Nanobody designs against a bacterial GST N-terminal domain-containing protein

The target was a GST N-terminal domain-containing protein from Pseudomonadota, possibly represented here by just one domain.

Target sequence: MFEPWSDDKKEFSSDSIKRTPEVQLEVDSATKSLALYYYQTCWFCGIVRATIERLNLNIELRDIHDNTGHLDRLVREGGSGVVPCLYIGNPGGTAEWLYESQDISNYLEERFGAKTLV

The site spanned the target's helical residues W43, F44, I47, S101, Q102 and N106, with loops supplying F2 to W5, Y39, G81 to V83 and E100. The binder was a 124-residue nanobody, numbered sequentially along its chain.

Starting design: QVQLQQSGGGLVQAGGSLRLSCAASGRTSGYPLMGWFRQAPGKEREFVGGILLTRNIKTYADSVRGRFTISRDDAKATVYLQMNSLKPEDTAVYYCATARASSGSYGEDSADIWGQGTQVTVSS

All structures and binding effects described here are computed predictions, not experimental results. Each design was compared with the reference, the best design up to that point. Mutations always refer to the nanobody.

The first design was L33I/Y106W. In CDR1, L33 lay against target W43, F44 and I47, while Y106 in CDR3 rested on target G81. Predicted affinity was much lower, and the nanobody could not be placed reliably. Branching nearer the backbone at 33 or a larger ring at 106 may have spoiled the fit.

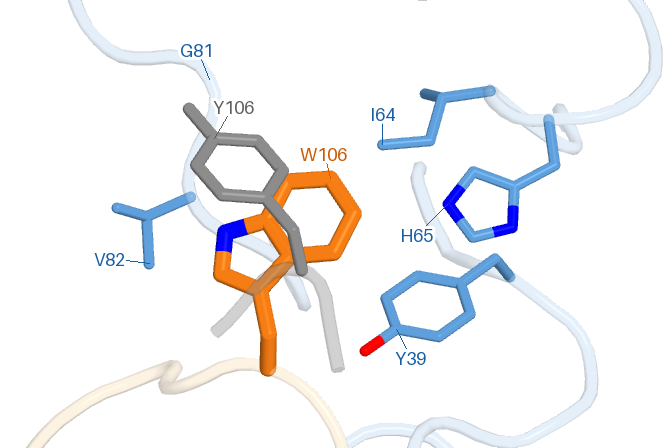
Y106W near target Y39, H65, G81 and V82, with the old side chain gray, the new one orange and target residues blue. The close-ups each come from a single predicted structure, whose polar contacts are dashed; the text goes by what most predictions agree on, which may be fewer bonds.

G50S/I57N/G104Y changed two CDR2 residues and one in CDR3. G50 grazed target W43 and I47, I57 covered target I47 and A50, and G104 formed a backbone hydrogen bond with target V83. The modelled interface deteriorated sharply and the pose changed. S50 met target W43, N57 only brushed target R49, and Y104 lay against target E109 and E110. Losing a nonpolar contact and a flexible glycine could both have unsettled the original arrangement.

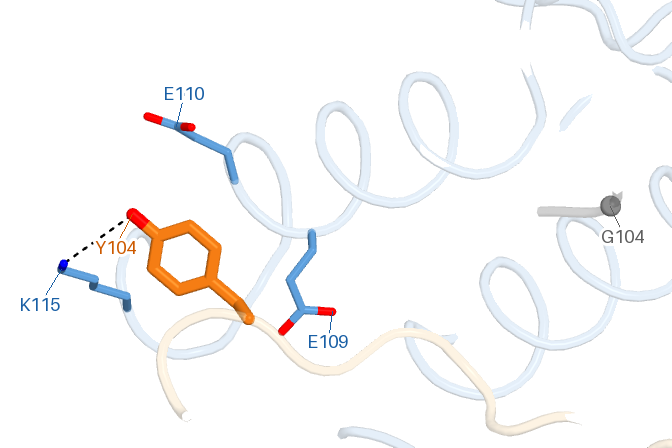
G104Y with target E109, E110 and K115, the old binder superimposed on the new pose.

L33I/R55E paired the isoleucine substitution with a charge reversal in CDR2, where R55 hydrogen-bonded to target N106 and touched target E109. Predicted affinity was far lower, with no dependable pose. Glutamate may have been repelled by target E109, although L33I was also shared with the earlier loss.

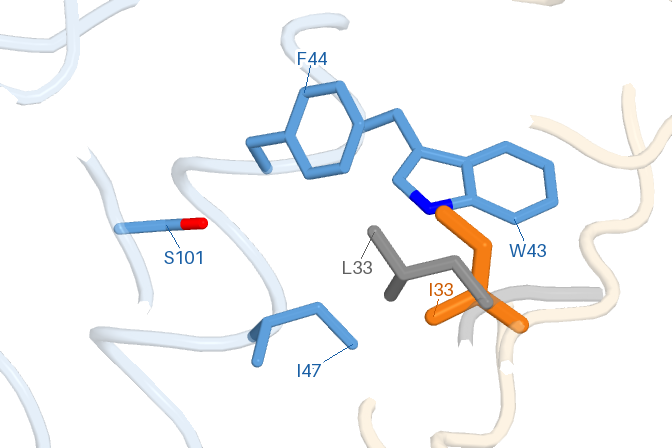
L33I beside target W43, F44, I47 and S101.

In T54M/S102D, the CDR2 threonine had contacted target F2 and P4 and hydrogen-bonded to target Q102; the CDR3 serine had only skimmed target E100. The modelled interface deteriorated greatly, leaving the placement uncertain. Methionine removed a hydroxyl and aspartate brought a negative charge near target E100, either of which could have been costly.

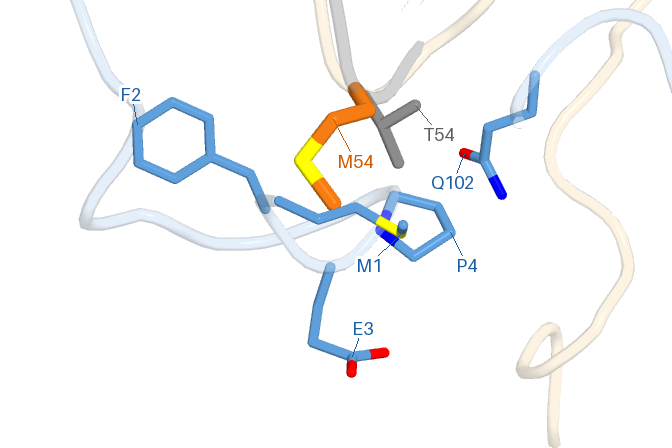
T54M among target F2, E3, P4 and Q102, the variant superimposed on the earlier pose.

Next came T59H/E108I/S110F. T59 in CDR2 sat against target G46 and I47. In CDR3, E108 grazed target Y39 and the backbone of S110 hydrogen-bonded to target W43. Predicted affinity was much lower, and no trustworthy pose emerged. Histidine may have crowded the target helix, but the three effects could not be separated.

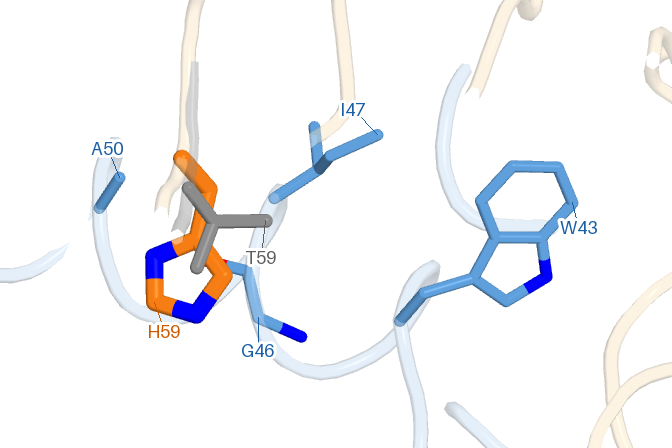
T59H next to target W43, G46, I47 and A50.

A101T/S110Y altered CDR3 alone, at the alanine touching target Q102 and the serine bonded to target W43. The modelled interface improved, and this design became the reference. Y110 kept the backbone bond and added contact with target F44, while T101 only brushed target F44 and E100. Neighbouring S102 now hydrogen-bonded to target E100, S101 and Q102, so the gain may have come from a better-seated loop as well as the added aromatic contact.

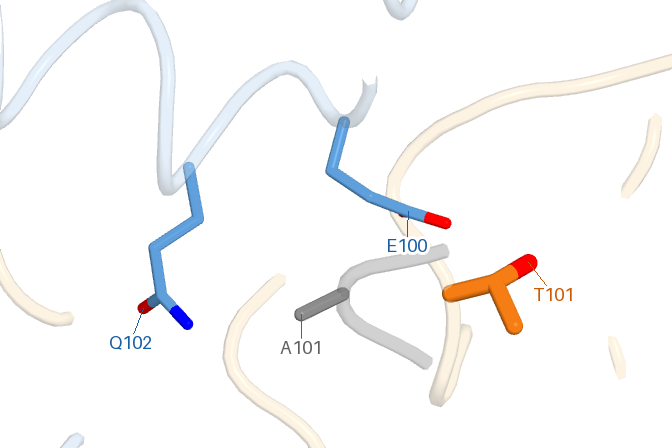
A101T with target E100 and Q102.

G50K/T59K/Y110L placed lysines where G50 and T59 faced the target's W43 to I47 stretch, and replaced the tyrosine on target F44. Predicted affinity was far lower, and the complex had no reliable arrangement. Long charged side chains probably suited this largely nonpolar surface poorly, though the leucine may have contributed.

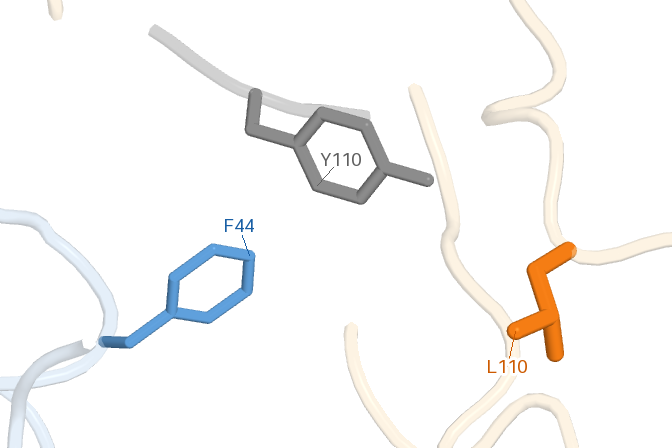
Y110L beside target F44, the variant superimposed on the earlier pose.

L33Q/T54S/S102A changed the leucine on the target's aromatic pair, the threonine between target F2 to P4 and Q102, and the serine bonded to target E100 to Q102. The modelled interface deteriorated markedly. Q33 still met target W43 and F44 and bonded to target S101, but lost target I47. S54 retained only the bond to target Q102, and A102 kept just its contact and backbone bond with target E100. The new polar bond apparently could not offset the lost packing and serine bonds.

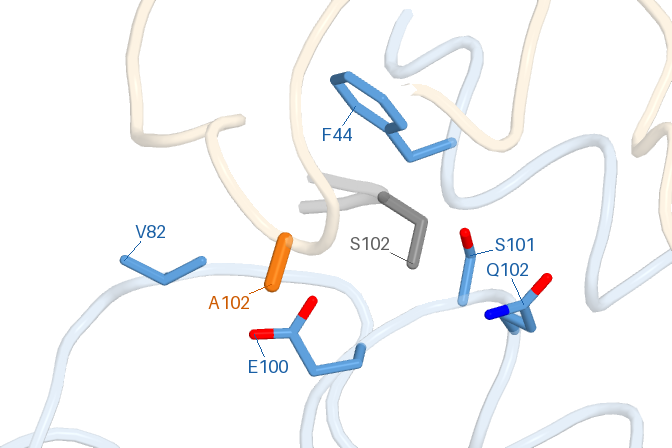
S102A among target F44, V82, E100, S101 and Q102.

In I51W/I57G/S102H, CDR2 residue I51 had grazed target I47, I57 had covered target I47, A50 and T51, and S102 had held its hydrogen-bond network. Predicted affinity was much lower, with no credible placement. Glycine removed a nonpolar side chain, and the two rings may have been too large for their positions.

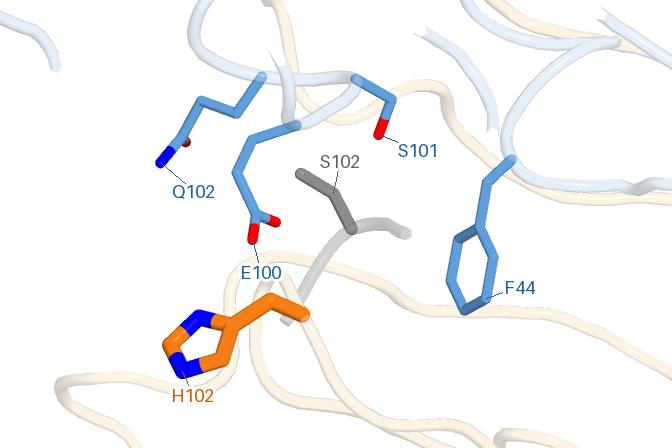
S102H near target F44, E100, S101 and Q102, the variant superimposed on the earlier pose.

R55S/T101P replaced an arginine that by now reached target F2, F12, N106 and E109, and a threonine lightly touching target F44 and E100. The modelled interface deteriorated substantially. S55 kept only target F12, and P101 grazed target E100. Binder T54 gained a backbone bond to target K10 but left target P4, and binder P32 left target Q102. Serine was probably too short to replace the arginine's contacts, and proline may have constrained CDR3.

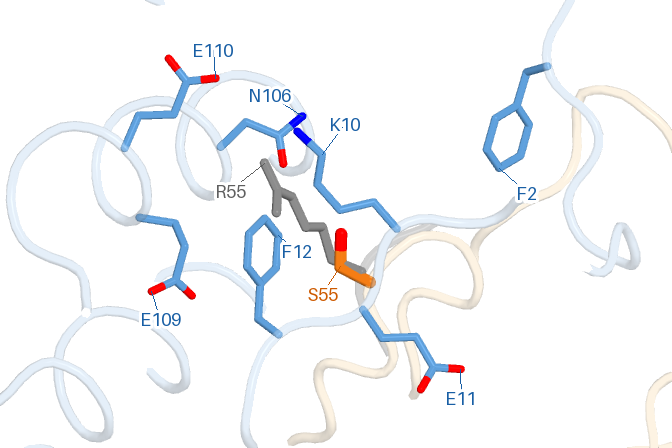
R55S with target F2, K10, F12, N106 and E109.

R55L/T101D/Y110A revisited the same arginine and threonine, together with the tyrosine on target F44. Predicted affinity was higher, and the design became the reference. L55 settled against target Q102, S105 and N106. D101 hydrogen-bonded to target S101 and to the backbone of target S101 and Q102, an arrangement that may have outweighed the like charge of nearby target E100. A110 kept both the bond to target W43 and the contact with target F44, suggesting that a ring was unnecessary there. Binder S29 gained a bond to target E3, while P32 and I57 gave up some contacts. No single mutation could be credited.

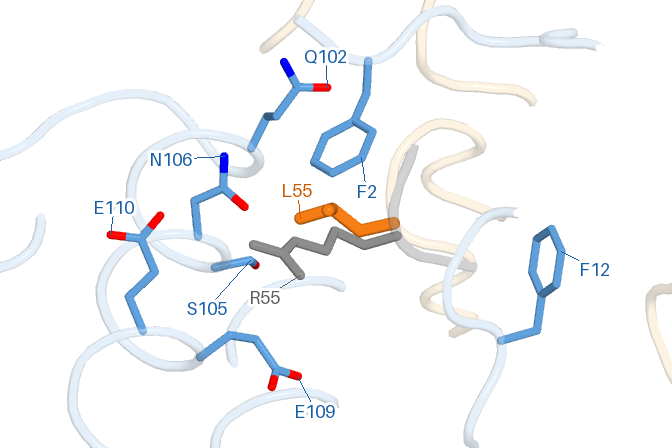
R55L among target F2, F12, Q102, S105, N106 and E109.

L33I/T54S/D101S made modest changes to the leucine on target W43 and F44, the threonine on target F2 to P4 and Q102, and the aspartate bonded to target S101 and Q102. Predicted affinity was lower. I33 kept both aromatic contacts, so isoleucine could be accommodated here. S54 lost target E3 and P4, binder S101 bonded to target E100 instead, and A110 lost its bond to target W43. New contacts from binder S102 to target E100 and binder Y106 to target L71 apparently did not compensate.

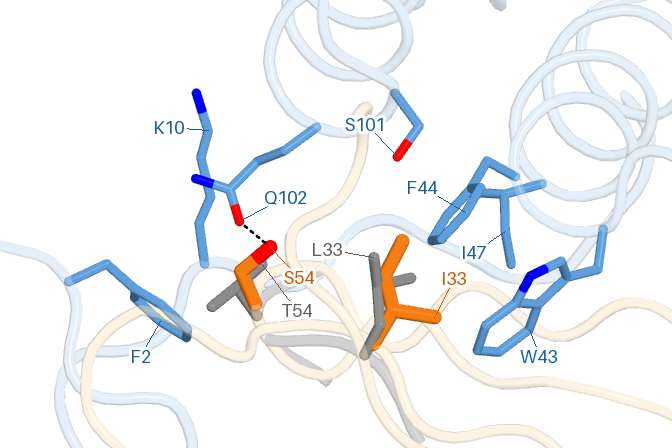
T54S and L33I with target F2, K10, W43, F44, I47, S101 and Q102.

L33N/L55I/R100W involved L33 on the aromatic pair, L55 on target Q102, S105 and N106, and R100 in CDR3, which grazed target F44. The modelled interface deteriorated severely. N33 still touched target W43 and F44, but I55 made only glancing contacts and W100 had no consistent partner. Binder T54 also lost target E3 and P4. Shape may therefore have mattered at 55 beyond hydrophobicity, and asparagine was probably a poorer partner for the aromatic rings.

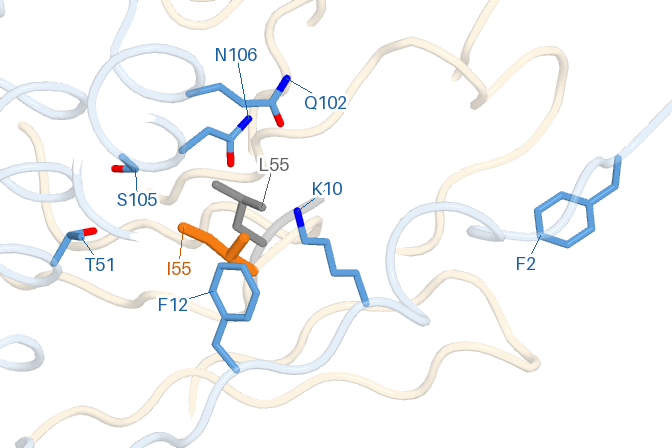
L55I near target F12, T51, Q102, S105 and N106.

D101I/S105E changed the hydrogen-bonding aspartate and a CDR3 serine that lay against target V82 and V83 and bonded to target Y39 and the V83 backbone. Predicted affinity was far lower. I101 merely brushed target F44 and E105 target Y39, while binder S29 and T54 also lost contacts. Isoleucine could not supply the aspartate's bonds, and glutamate was probably too long and charged for the serine's place.

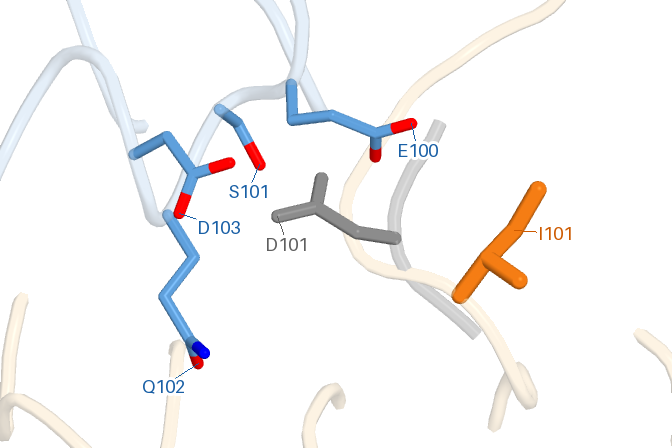
D101I beside target E100, S101, Q102 and D103.

In S29N/Y31R/S105D, CDR1 residues S29 and Y31 had respectively bonded to target E3 and grazed target P4, and binder S105 had held target Y39, V82 and V83. The modelled interface deteriorated considerably. N29 made no lasting contact, R31 still grazed target P4, and D105 only skimmed target S80 to V82. Binder T28 moved from target W5 to P4. As with glutamate, an acid at 105 seemed a poor substitute for serine.

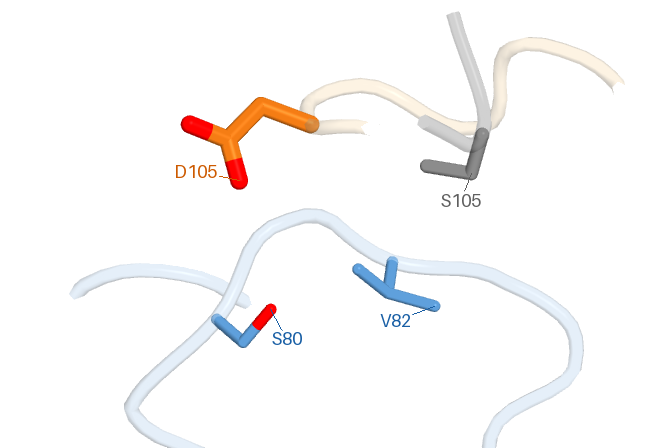
S105D with target S80 and V82, the old binder superimposed on the new pose.

The best design overall was the one produced by R55L/T101D/Y110A, which differed from the start by R55L/A101D/S110A. Its predicted affinity was much higher than the starting design's, and its interface was modelled with confidence.

Final design: QVQLQQSGGGLVQAGGSLRLSCAASGRTSGYPLMGWFRQAPGKEREFVGGILLTLNIKTYADSVRGRFTISRDDAKATVYLQMNSLKPEDTAVYYCATARDSSGSYGEDAADIWGQGTQVTVSS

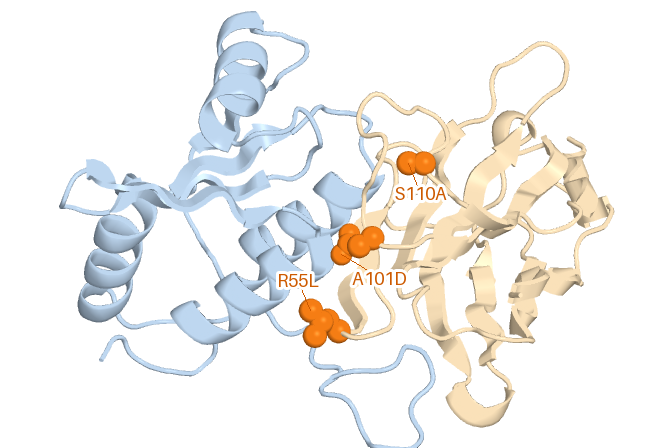
The final complex, with the target pale blue, the binder pale orange and side chains that differ from the start as orange spheres.

The predictions favored nonpolar cover for target W43, F44 and I47, supplied by binder L33, F37, F47, L52, I57, A99 and A110. Target P4 and W5 were held by binder T28, L53, R72, A77 and V79. Threonine at binder 54 linked the target's N-terminal segment to Q102, and leucine at 55 fitted the helix from target Q102 to N106. In CDR3, the predictions favored aspartate at 101 facing target S101 and Q102, serine at 105 against target Y39, V82 and V83, and a backbone bond from 110 to target W43, which serine, tyrosine and alanine could each provide.

Because every design combined mutations, the cautions are inferences. The predictions disfavored designs with polar replacements for binder L33 or I57, long or bulky side chains at 50 or 59, acids at 105, or replacements for T54 or S102. Overall, they favored compact hydrogen-bonding residues in CDR3 around a well-covered aromatic patch on the target.